Fitting a nanobody to a helix-turn-helix protein

How does a binder cover a patch of oily side chains when charged and polar groups lie right beside it? Burying hydrophobic surface is generally favorable, but a polar group that loses its water needs a new partner. This is the problem posed by a site of helices and loops on our target, a helix-turn-helix protein from Desulfovibrionaceae.

The target sequence is: MINQTSDSAQAPFTAETIPTHFLRRAWMENIGLTNVKLAKRFDLTPARVSSIIRGGECPQKYIDILRKEYEMPEDLLPDRSIEKPGPKPKTK

The starting binder is a nanobody of 120 residues: EVQLVESGGGLVQPGGSLTLSCAASGSTFSAFVMAWYRQAPGKKRELVAGIRRSGSTLYMDSVKGRFTISRDNAKNSVYLQMNSLRAEDTAVYYCAALVSYRGGRTELYWGQGTLVTVSS

A model of the two together, with the target as the first chain:
């Protein structure tokens, strides 16, 4: 008899998931990557790096470094900077 | 392949306590996040608590102060101590593990669940 568990094993889950910043930090811990190391590589303060890693604004150039040099998984990369809704579109 | 086995569920009165356990088995793996989720009847599965290999934790607001997650990295095991249980904590509790990055992807594994019933 084969046990079939369609809801639980290895499938993507769309309910509340572990927040990406928590996963990102966990991945960094696993490979020994620290905010101090990133601050040196990015030429930023550790506070700016912490903000980026927690899901703050992240310029594309740092995302590229995380992807290419550190091989951070695609699903853990920070989001590119997103302007807040608020500027009204200008019609001609 | 990773298999997660939960245990420790059962029937308990309001205000009572239970300890859930989850052991990872199967092929060699290294879980860098382990977590507990729960799913009550007719509701979506929700994160209860998570823990990183460093011991840093995350809790949903409704369980903070009542539940404690801990892990034993040597045994690839995670525990959930549940105190001051309430009827609304009734659910199937699932263990989950985020395992080592492999070929550029992360993988999330789930257990079969253990039922916790809080009823007077």
């Amino acid at each position: 008899m084969i046990n079939q568990t369609s809801d639980s094993a290895q499938a993507p889950f769309t309910a509340e998931t572990i927040p990406t910043h928590f996963l990102r930090r966990a991945w960094m811990e696993n490979i020994g990557l620290t905010n101090v190391k990133l601050a040196k590589r990015f030429d930023l303060t550790p506070a700016r790096v912490s903000s980026i890693i927690r899901g703050g604004e992240c310029p594309q150039k740092y995302i590229d470094i995380l992807r290419k040099e550190y091989e951070m998984p695609e699903d853990l990369l920070p989001d590119r900077s997103i302007e807040k809704p608020g500027p009204k579109p200008k019609t001609k | 392949e990773v298999q997660l086995v939960e245990s420790g569920g059962g029937l308990v009165q309001p205000g009572g306590s239970l300890t859930l356990s989850c052991a990872a088995s199967g092929s060699t793996f290294s879980a860098f996040v382990m977590a507990w989720y729960r799913q009550a009847p007719g509701k979506k599965r929700e994160l209860v608590a998570g823990i990183r290999r460093s011991g840093s934790t995350l809790y949903m607001d409704s369980v903070k102060g009542r539940f404690t997650i801990s892990r034993d990295n040597a045994k690839n095991s995670v525990y959930l101590q549940m105190n001051s249980l309430r009827a609304e904590d009734t659910a199937v509790y699932y263990c989950a593990a985020l395992v080592s990055y492999r070929g550029g992807r992360t993988e999330l594994y789930w257990g079969q669940g253990t039922l916790v019933t809080v009823s007077s």

Residues are numbered sequentially along each chain, without an antibody numbering scheme. Nothing here is measured; all structures and effects on binding are computed.

The target offers hydrophobic Ile18, Phe22, Leu23, Trp27 and Leu76 alongside polar Asn30 and acidic Glu29, Glu71 and Asp75. The nanobody meets the site with its binding loops, CDR1, CDR2 and CDR3, and part of its framework. Each candidate is an edit of the best design so far, called the reference, and is compared with it.

True or false: L58Y, in CDR2, would boost the binder's affinity. False; predicted affinity goes down. The binder's Leu58 rests against the target's Pro19 and Phe22, whereas tyrosine keeps only Phe22. The binder also shifts, losing contacts elsewhere with the target's Ile18, Leu23 and Asp75. The larger ring seems to fit only by disturbing the rest of the interface, so leucine stays.

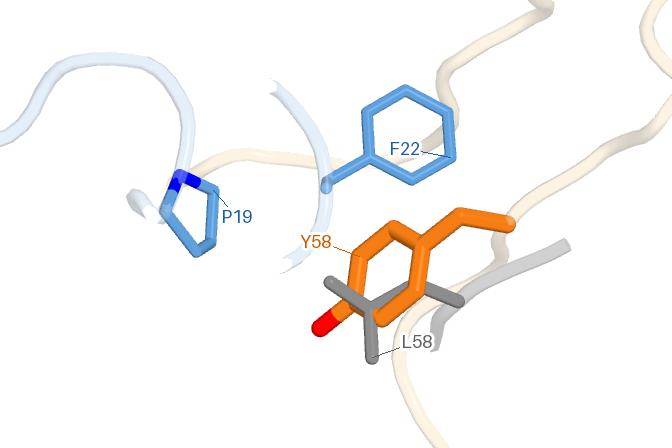
L58Y beside the target's Pro19 and Phe22, with the old side chain in gray, the new one in orange and target residues in blue. In every panel, a dashed line is a polar contact in that particular model; the text counts only contacts that most of the models share.

Is F32Y, in CDR1, likely to make the binder stickier? No, predicted binding is about the same. The binder's Phe32 lies against the target's Ala26, Trp27 and Asn30. Tyrosine touches only Asn30, but forms a hydrogen bond with it. The polar gain may offset the lost packing, and the reference keeps phenylalanine.

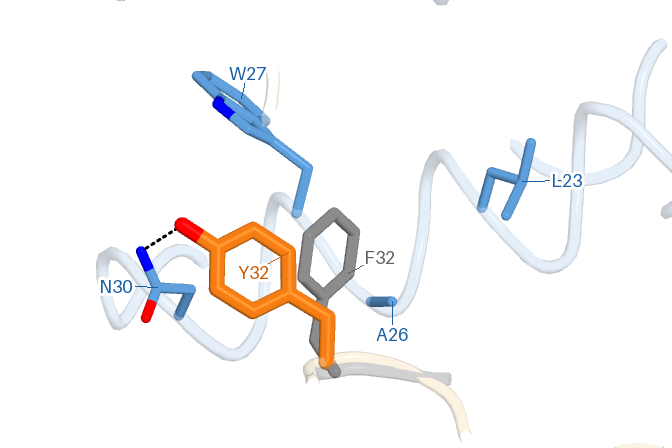
F32Y with the target's Leu23, Ala26, Trp27 and Asn30.

Does T106I, in CDR3, raise, lower or preserve binding? It roughly preserves it in the prediction. Both side chains touch the target's Pro73 and Leu76, but isoleucine has no hydroxyl and gives up the hydrogen bond to Asp75. As the pose shifts, the binder's Tyr37 gains a hydrogen bond to the target's Thr17, which may compensate. The edit is not kept.

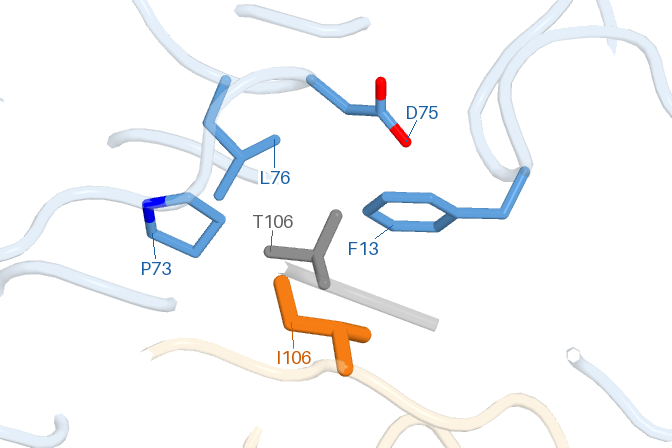
T106I with the target's Pro73, Asp75 and Leu76.

Would the R52F candidate, edited in CDR2, bind better or worse than the reference? Far worse, by prediction. The binder's Arg52 stretches along the target's Phe22, Arg25 and Ala26 and forms a salt bridge with Glu29. Phenylalanine offers hydrophobic surface but no charge. Losing the bridge is a plausible cause, though this candidate cannot be placed reliably enough to read its contacts.

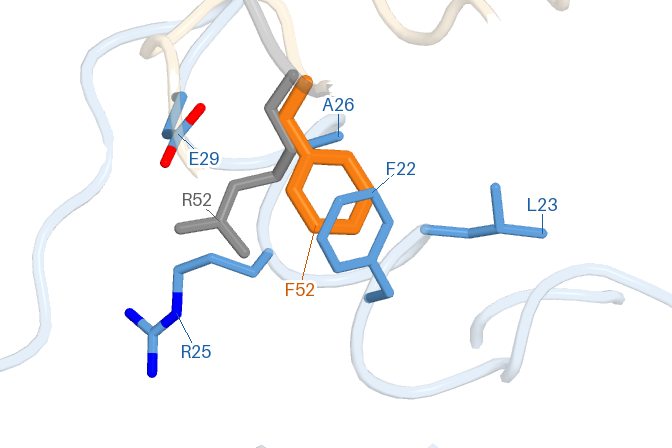
R52F laid onto the reference's pose, near the target's Phe22, Arg25, Ala26 and Glu29.

Does V33R, in CDR1, improve complementarity at the interface? No, predicted binding worsens sharply. The binder's Val33 nestles against the target's Phe22 and Leu23, and with arginine no dependable arrangement of the complex emerges. A long, charged side chain probably lacks both room and a polar partner in this oily spot.

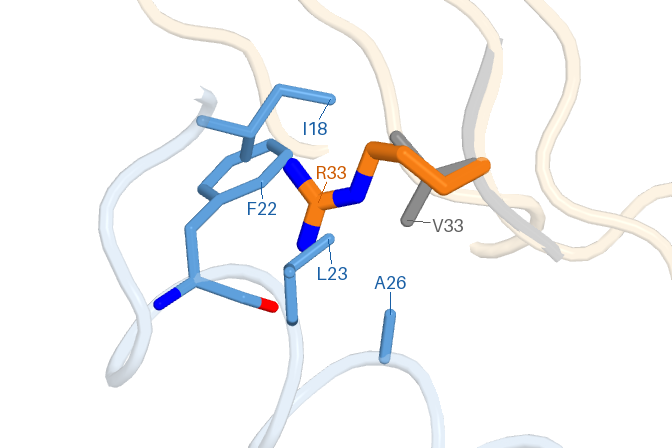
V33R laid onto the reference's pose, among the target's Ile18, Phe22, Leu23 and Ala26.

True or false: S56F, in CDR2, would increase affinity. False; computed affinity stays about level. The binder's Ser56 only grazes the target's Phe22, and phenylalanine does no more. A hydrophobic ring presumably earns little unless it has something to lie against. The starting design remains the reference.

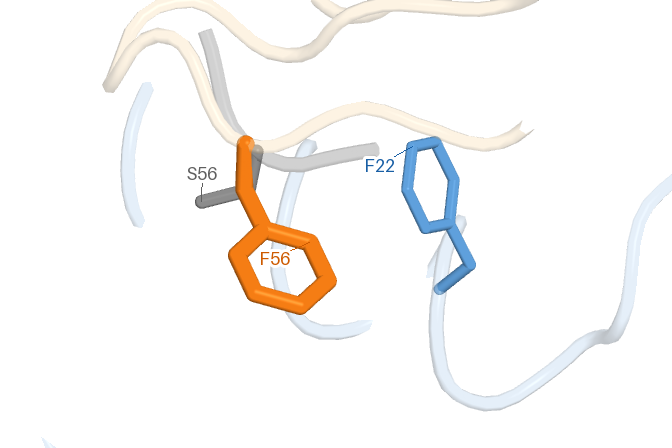
S56F near the target's Phe22.

Is R52W likely to make the binder stickier toward the target? No, it is predicted to be less sticky. The binder adopts a different pose, in which tryptophan touches the target's Phe22 and Ala26 but lacks arginine's contact with Arg25 and its salt bridge to Glu29. A broad ring apparently cannot replace that charge pairing.

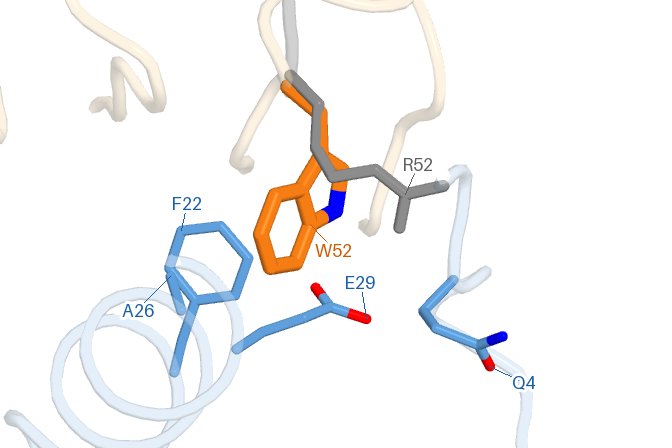
R52W with the old binder laid onto the new pose, showing the target's Gln4, Phe22, Ala26 and Glu29.

Will Y101R, in CDR3, raise, lower or preserve binding? It raises predicted binding, and this candidate becomes the reference. The binder's Tyr101 leans on the target's Pro73, while arginine, in a shifted pose, merely brushes Trp27 and Pro73. These contacts do not explain the gain. A positive charge may suit the acidic stretch around the target's Glu71, but no salt bridge from the binder's Arg101 is seen.

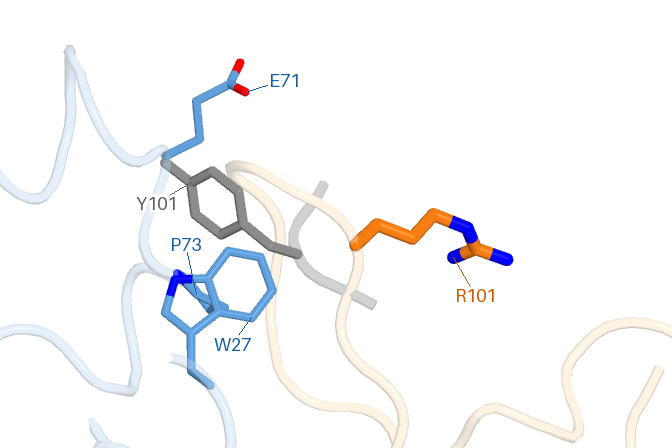
Y101R with the target's Trp27, Glu71 and Pro73.

Would L98Y, also in CDR3, make the design bind better or worse? Better, according to the prediction, and the edit is carried forward. Tyrosine meets the target's Ile18 and Leu23, as leucine does in the reference. Elsewhere, the binder's Leu47 gains a backbone-to-backbone hydrogen bond with the target's Glu16 and contact with Thr17, while the binder's Arg105 reaches the target's Asp75. The ring may help the wider interface settle while covering the same hydrophobic partners.

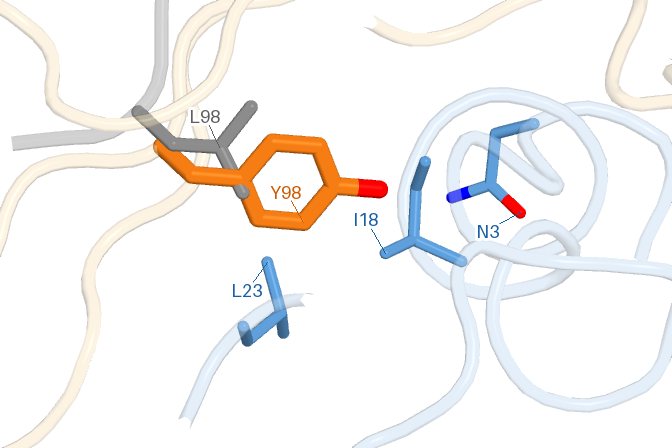
L98Y with the target's Asn3, Ile18 and Leu23.

Does L58W improve the fit between the two surfaces? No, modelled binding becomes much worse. Tryptophan retains leucine's partners, the target's Pro19 and Phe22, so the contacts alone do not account for the drop. The pose shifts, however, as it does with tyrosine here, which suggests that this position accommodates large rings poorly.

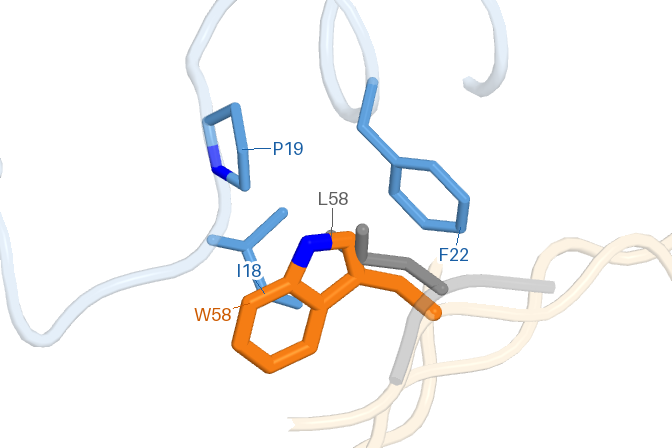
L58W with the target's Ile18, Pro19 and Phe22.

True or false: S100A, in CDR3, would boost affinity for the target. False; predicted affinity is essentially level. Serine and alanine both sit against the target's Trp27. Since the edit simply removes a hydroxyl, that group appears to contribute little here. The reference is unchanged.

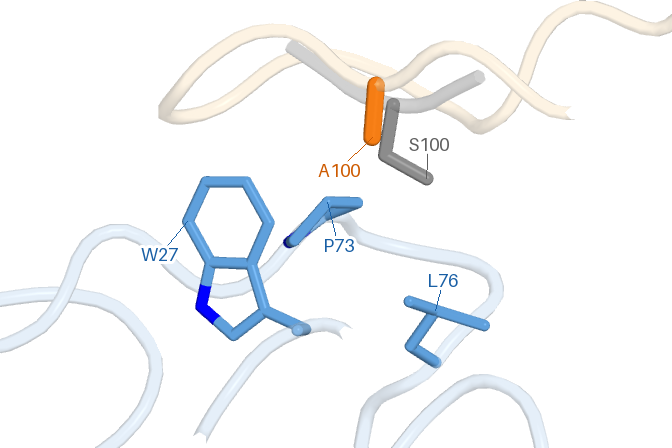
S100A with the target's Trp27, Pro73 and Leu76.

Is G50E, in CDR2, likely to give a stickier binder? No, it is expected to be far less sticky. The binder's Gly50 makes only glancing contact with the target's Ile18 and Phe22, and the glutamate candidate has no trustworthy placement. Glycine may matter for the room it leaves, since glutamate would push bulk and charge toward a hydrophobic surface. A residue with little contact is not always free to change.

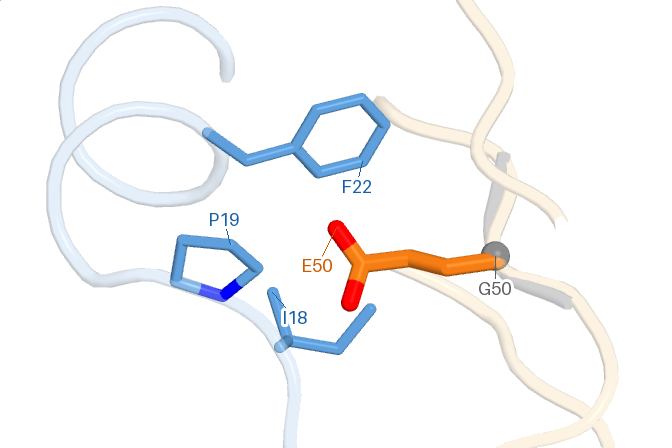
G50E laid onto the reference's pose, near the target's Ile18, Pro19 and Phe22.

Does A35L, in CDR1, raise, lower or preserve binding? It lowers predicted binding greatly. The binder's Ala35 just reaches the target's Ile18, and leucine presses on it more fully. The binder's Thr106 also gains contact with the target's Pro73, Asp75 and Leu76, but the backbone hydrogen bond between the binder's Leu47 and the target's Glu16 disappears. The extra bulk may wedge this part of the interface apart, at a cost the added contacts cannot repay.

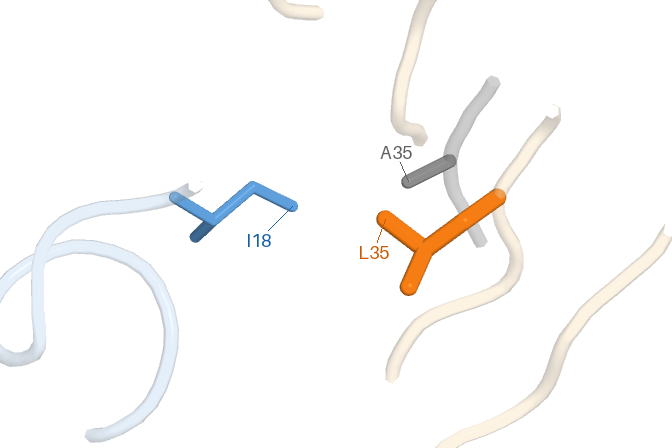
A35L beside the target's Ile18.

Would the V33I candidate bind better or worse than the reference? Worse, in the computed comparison. Isoleucine keeps valine's contacts with the target's Phe22 and Leu23 and adds Ile18 and Ala26. The chemistry is still hydrophobic, so crowding is a reasonable guess: where valine already fits, even one more carbon may be too much.

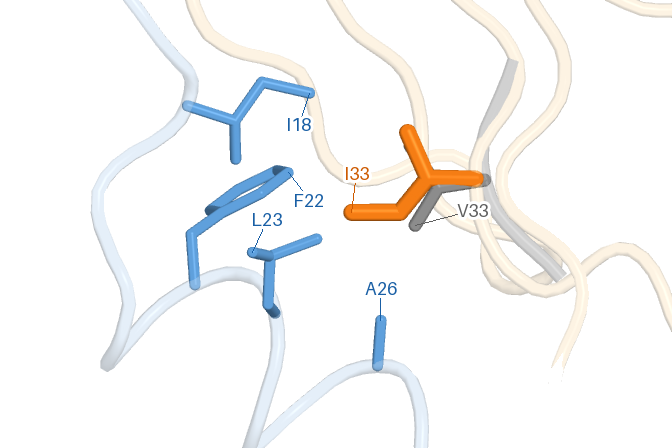
V33I with the old binder laid onto the new pose, showing the target's Ile18, Phe22, Leu23 and Ala26.

Does S100L improve complementarity with the target? Yes, predicted binding improves, and this candidate becomes the reference. Where serine touches only the target's Trp27, leucine spans Ala26, Trp27 and Leu76. The pose shifts, and the binder's Phe32 loses contact with the target's Leu23 and Leu76. Because alanine makes no clear difference here, the gain probably comes from leucine's longer hydrophobic reach more than from removing the hydroxyl.

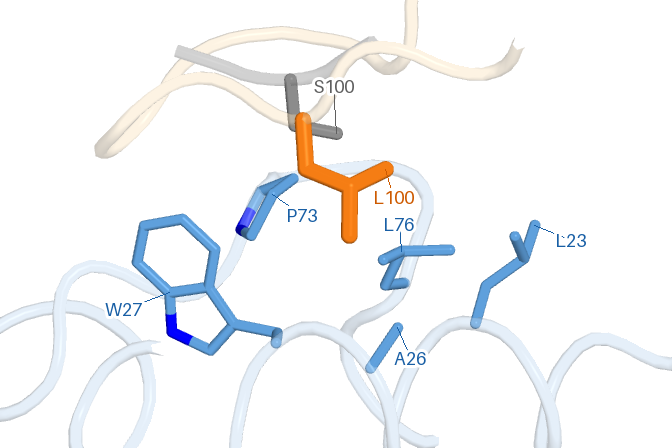
S100L with the old binder laid onto the new pose, showing the target's Leu23, Ala26, Trp27 and Leu76.

True or false: R52M would strengthen binding. False; predicted affinity falls. Methionine follows arginine's path along the target's Phe22, Arg25 and Ala26 but cannot form the salt bridge with Glu29. The binder shifts, and its Ala35, Leu100 and Arg102 lose touch with the target's Ile18, Leu76 and Trp27, respectively. A flexible neutral chain thus falls short as the rings do, which points to arginine's charged tip as important.

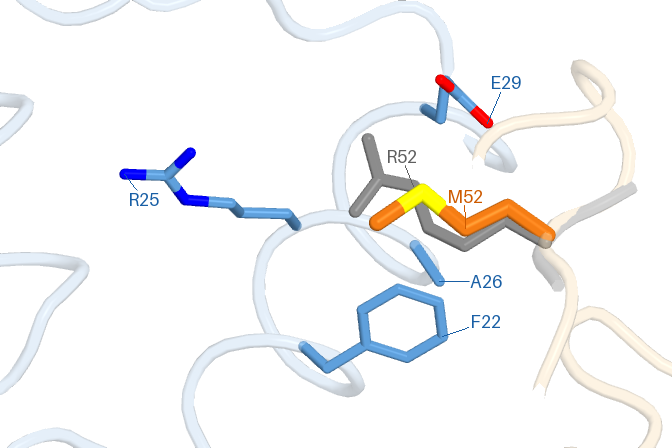
R52M with the target's Phe22, Arg25, Ala26 and Glu29.

Is V33W likely to make the binder stickier? No, it is predicted to be much less sticky. Valine fits against the target's Phe22 and Leu23, whereas the tryptophan candidate yields no reliable bound structure. Arginine, isoleucine and tryptophan differ in chemistry but are all larger than valine, so limited space is the simplest shared explanation.

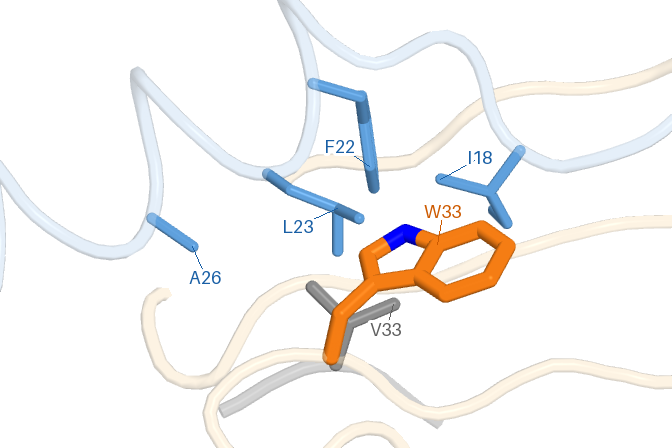
V33W laid onto the reference's pose, among the target's Ile18, Phe22, Leu23 and Ala26.

The best design overall carries L98Y/S100L/Y101R. It is predicted to bind far better than the start, and its interface is modelled with confidence.

Its sequence is: EVQLVESGGGLVQPGGSLTLSCAASGSTFSAFVMAWYRQAPGKKRELVAGIRRSGSTLYMDSVKGRFTISRDNAKNSVYLQMNSLRAEDTAVYYCAAYVLRRGGRTELYWGQGTLVTVSS

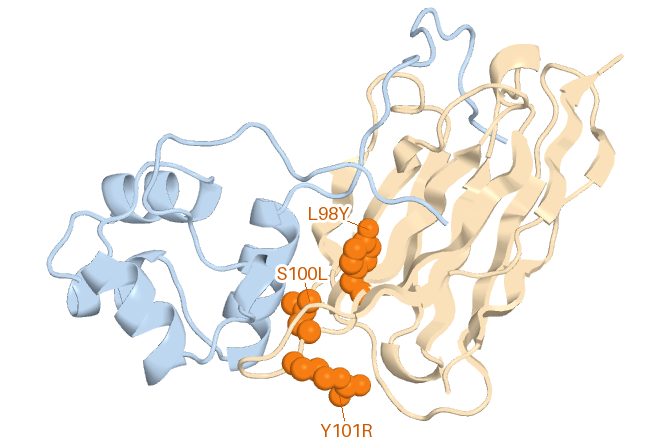
The whole final complex, with the target in pale blue, the binder in pale orange and the side chains that differ from the start as orange spheres.

What, then, does this target want from a binder? Around its Ile18, Pro19, Phe22 and Leu23, the predictions favor modestly sized, uncharged residues: the binder's Val33, Ala35, Gly50 and Leu58. Larger side chains than the starting ones are favored in CDR3, where aromatic Tyr98 covers the target's Ile18 and Leu23, and the binder's aliphatic Leu100 reaches the target's Ala26, Trp27 and Leu76. Arginine is preferred to tyrosine at binder position 101, for reasons the contacts leave open.

At the polar border, the predictions favor the binder's Arg52, which both lies along the helix and pairs with the target's Glu29. The final model also has hydrogen bonds from the binder's Tyr37, Arg53, Ser54 and Thr106 to the target's Ile18 backbone, Asn30, Glu29 and Asp75, respectively. The binder's Arg102 forms a salt bridge with the target's Glu71, and the binder's Gly103 and Gly104 bond to the backbone of that same target loop, though no candidate tests these three positions.

Binder positions 32, 56 and 106 tolerate the edits tried without benefiting. The predictions argue against neutral replacements for the binder's Arg52, large rings at position 58, and extra bulk or charge at positions 33, 35 and 50, even when the bigger side chain touches more of the target.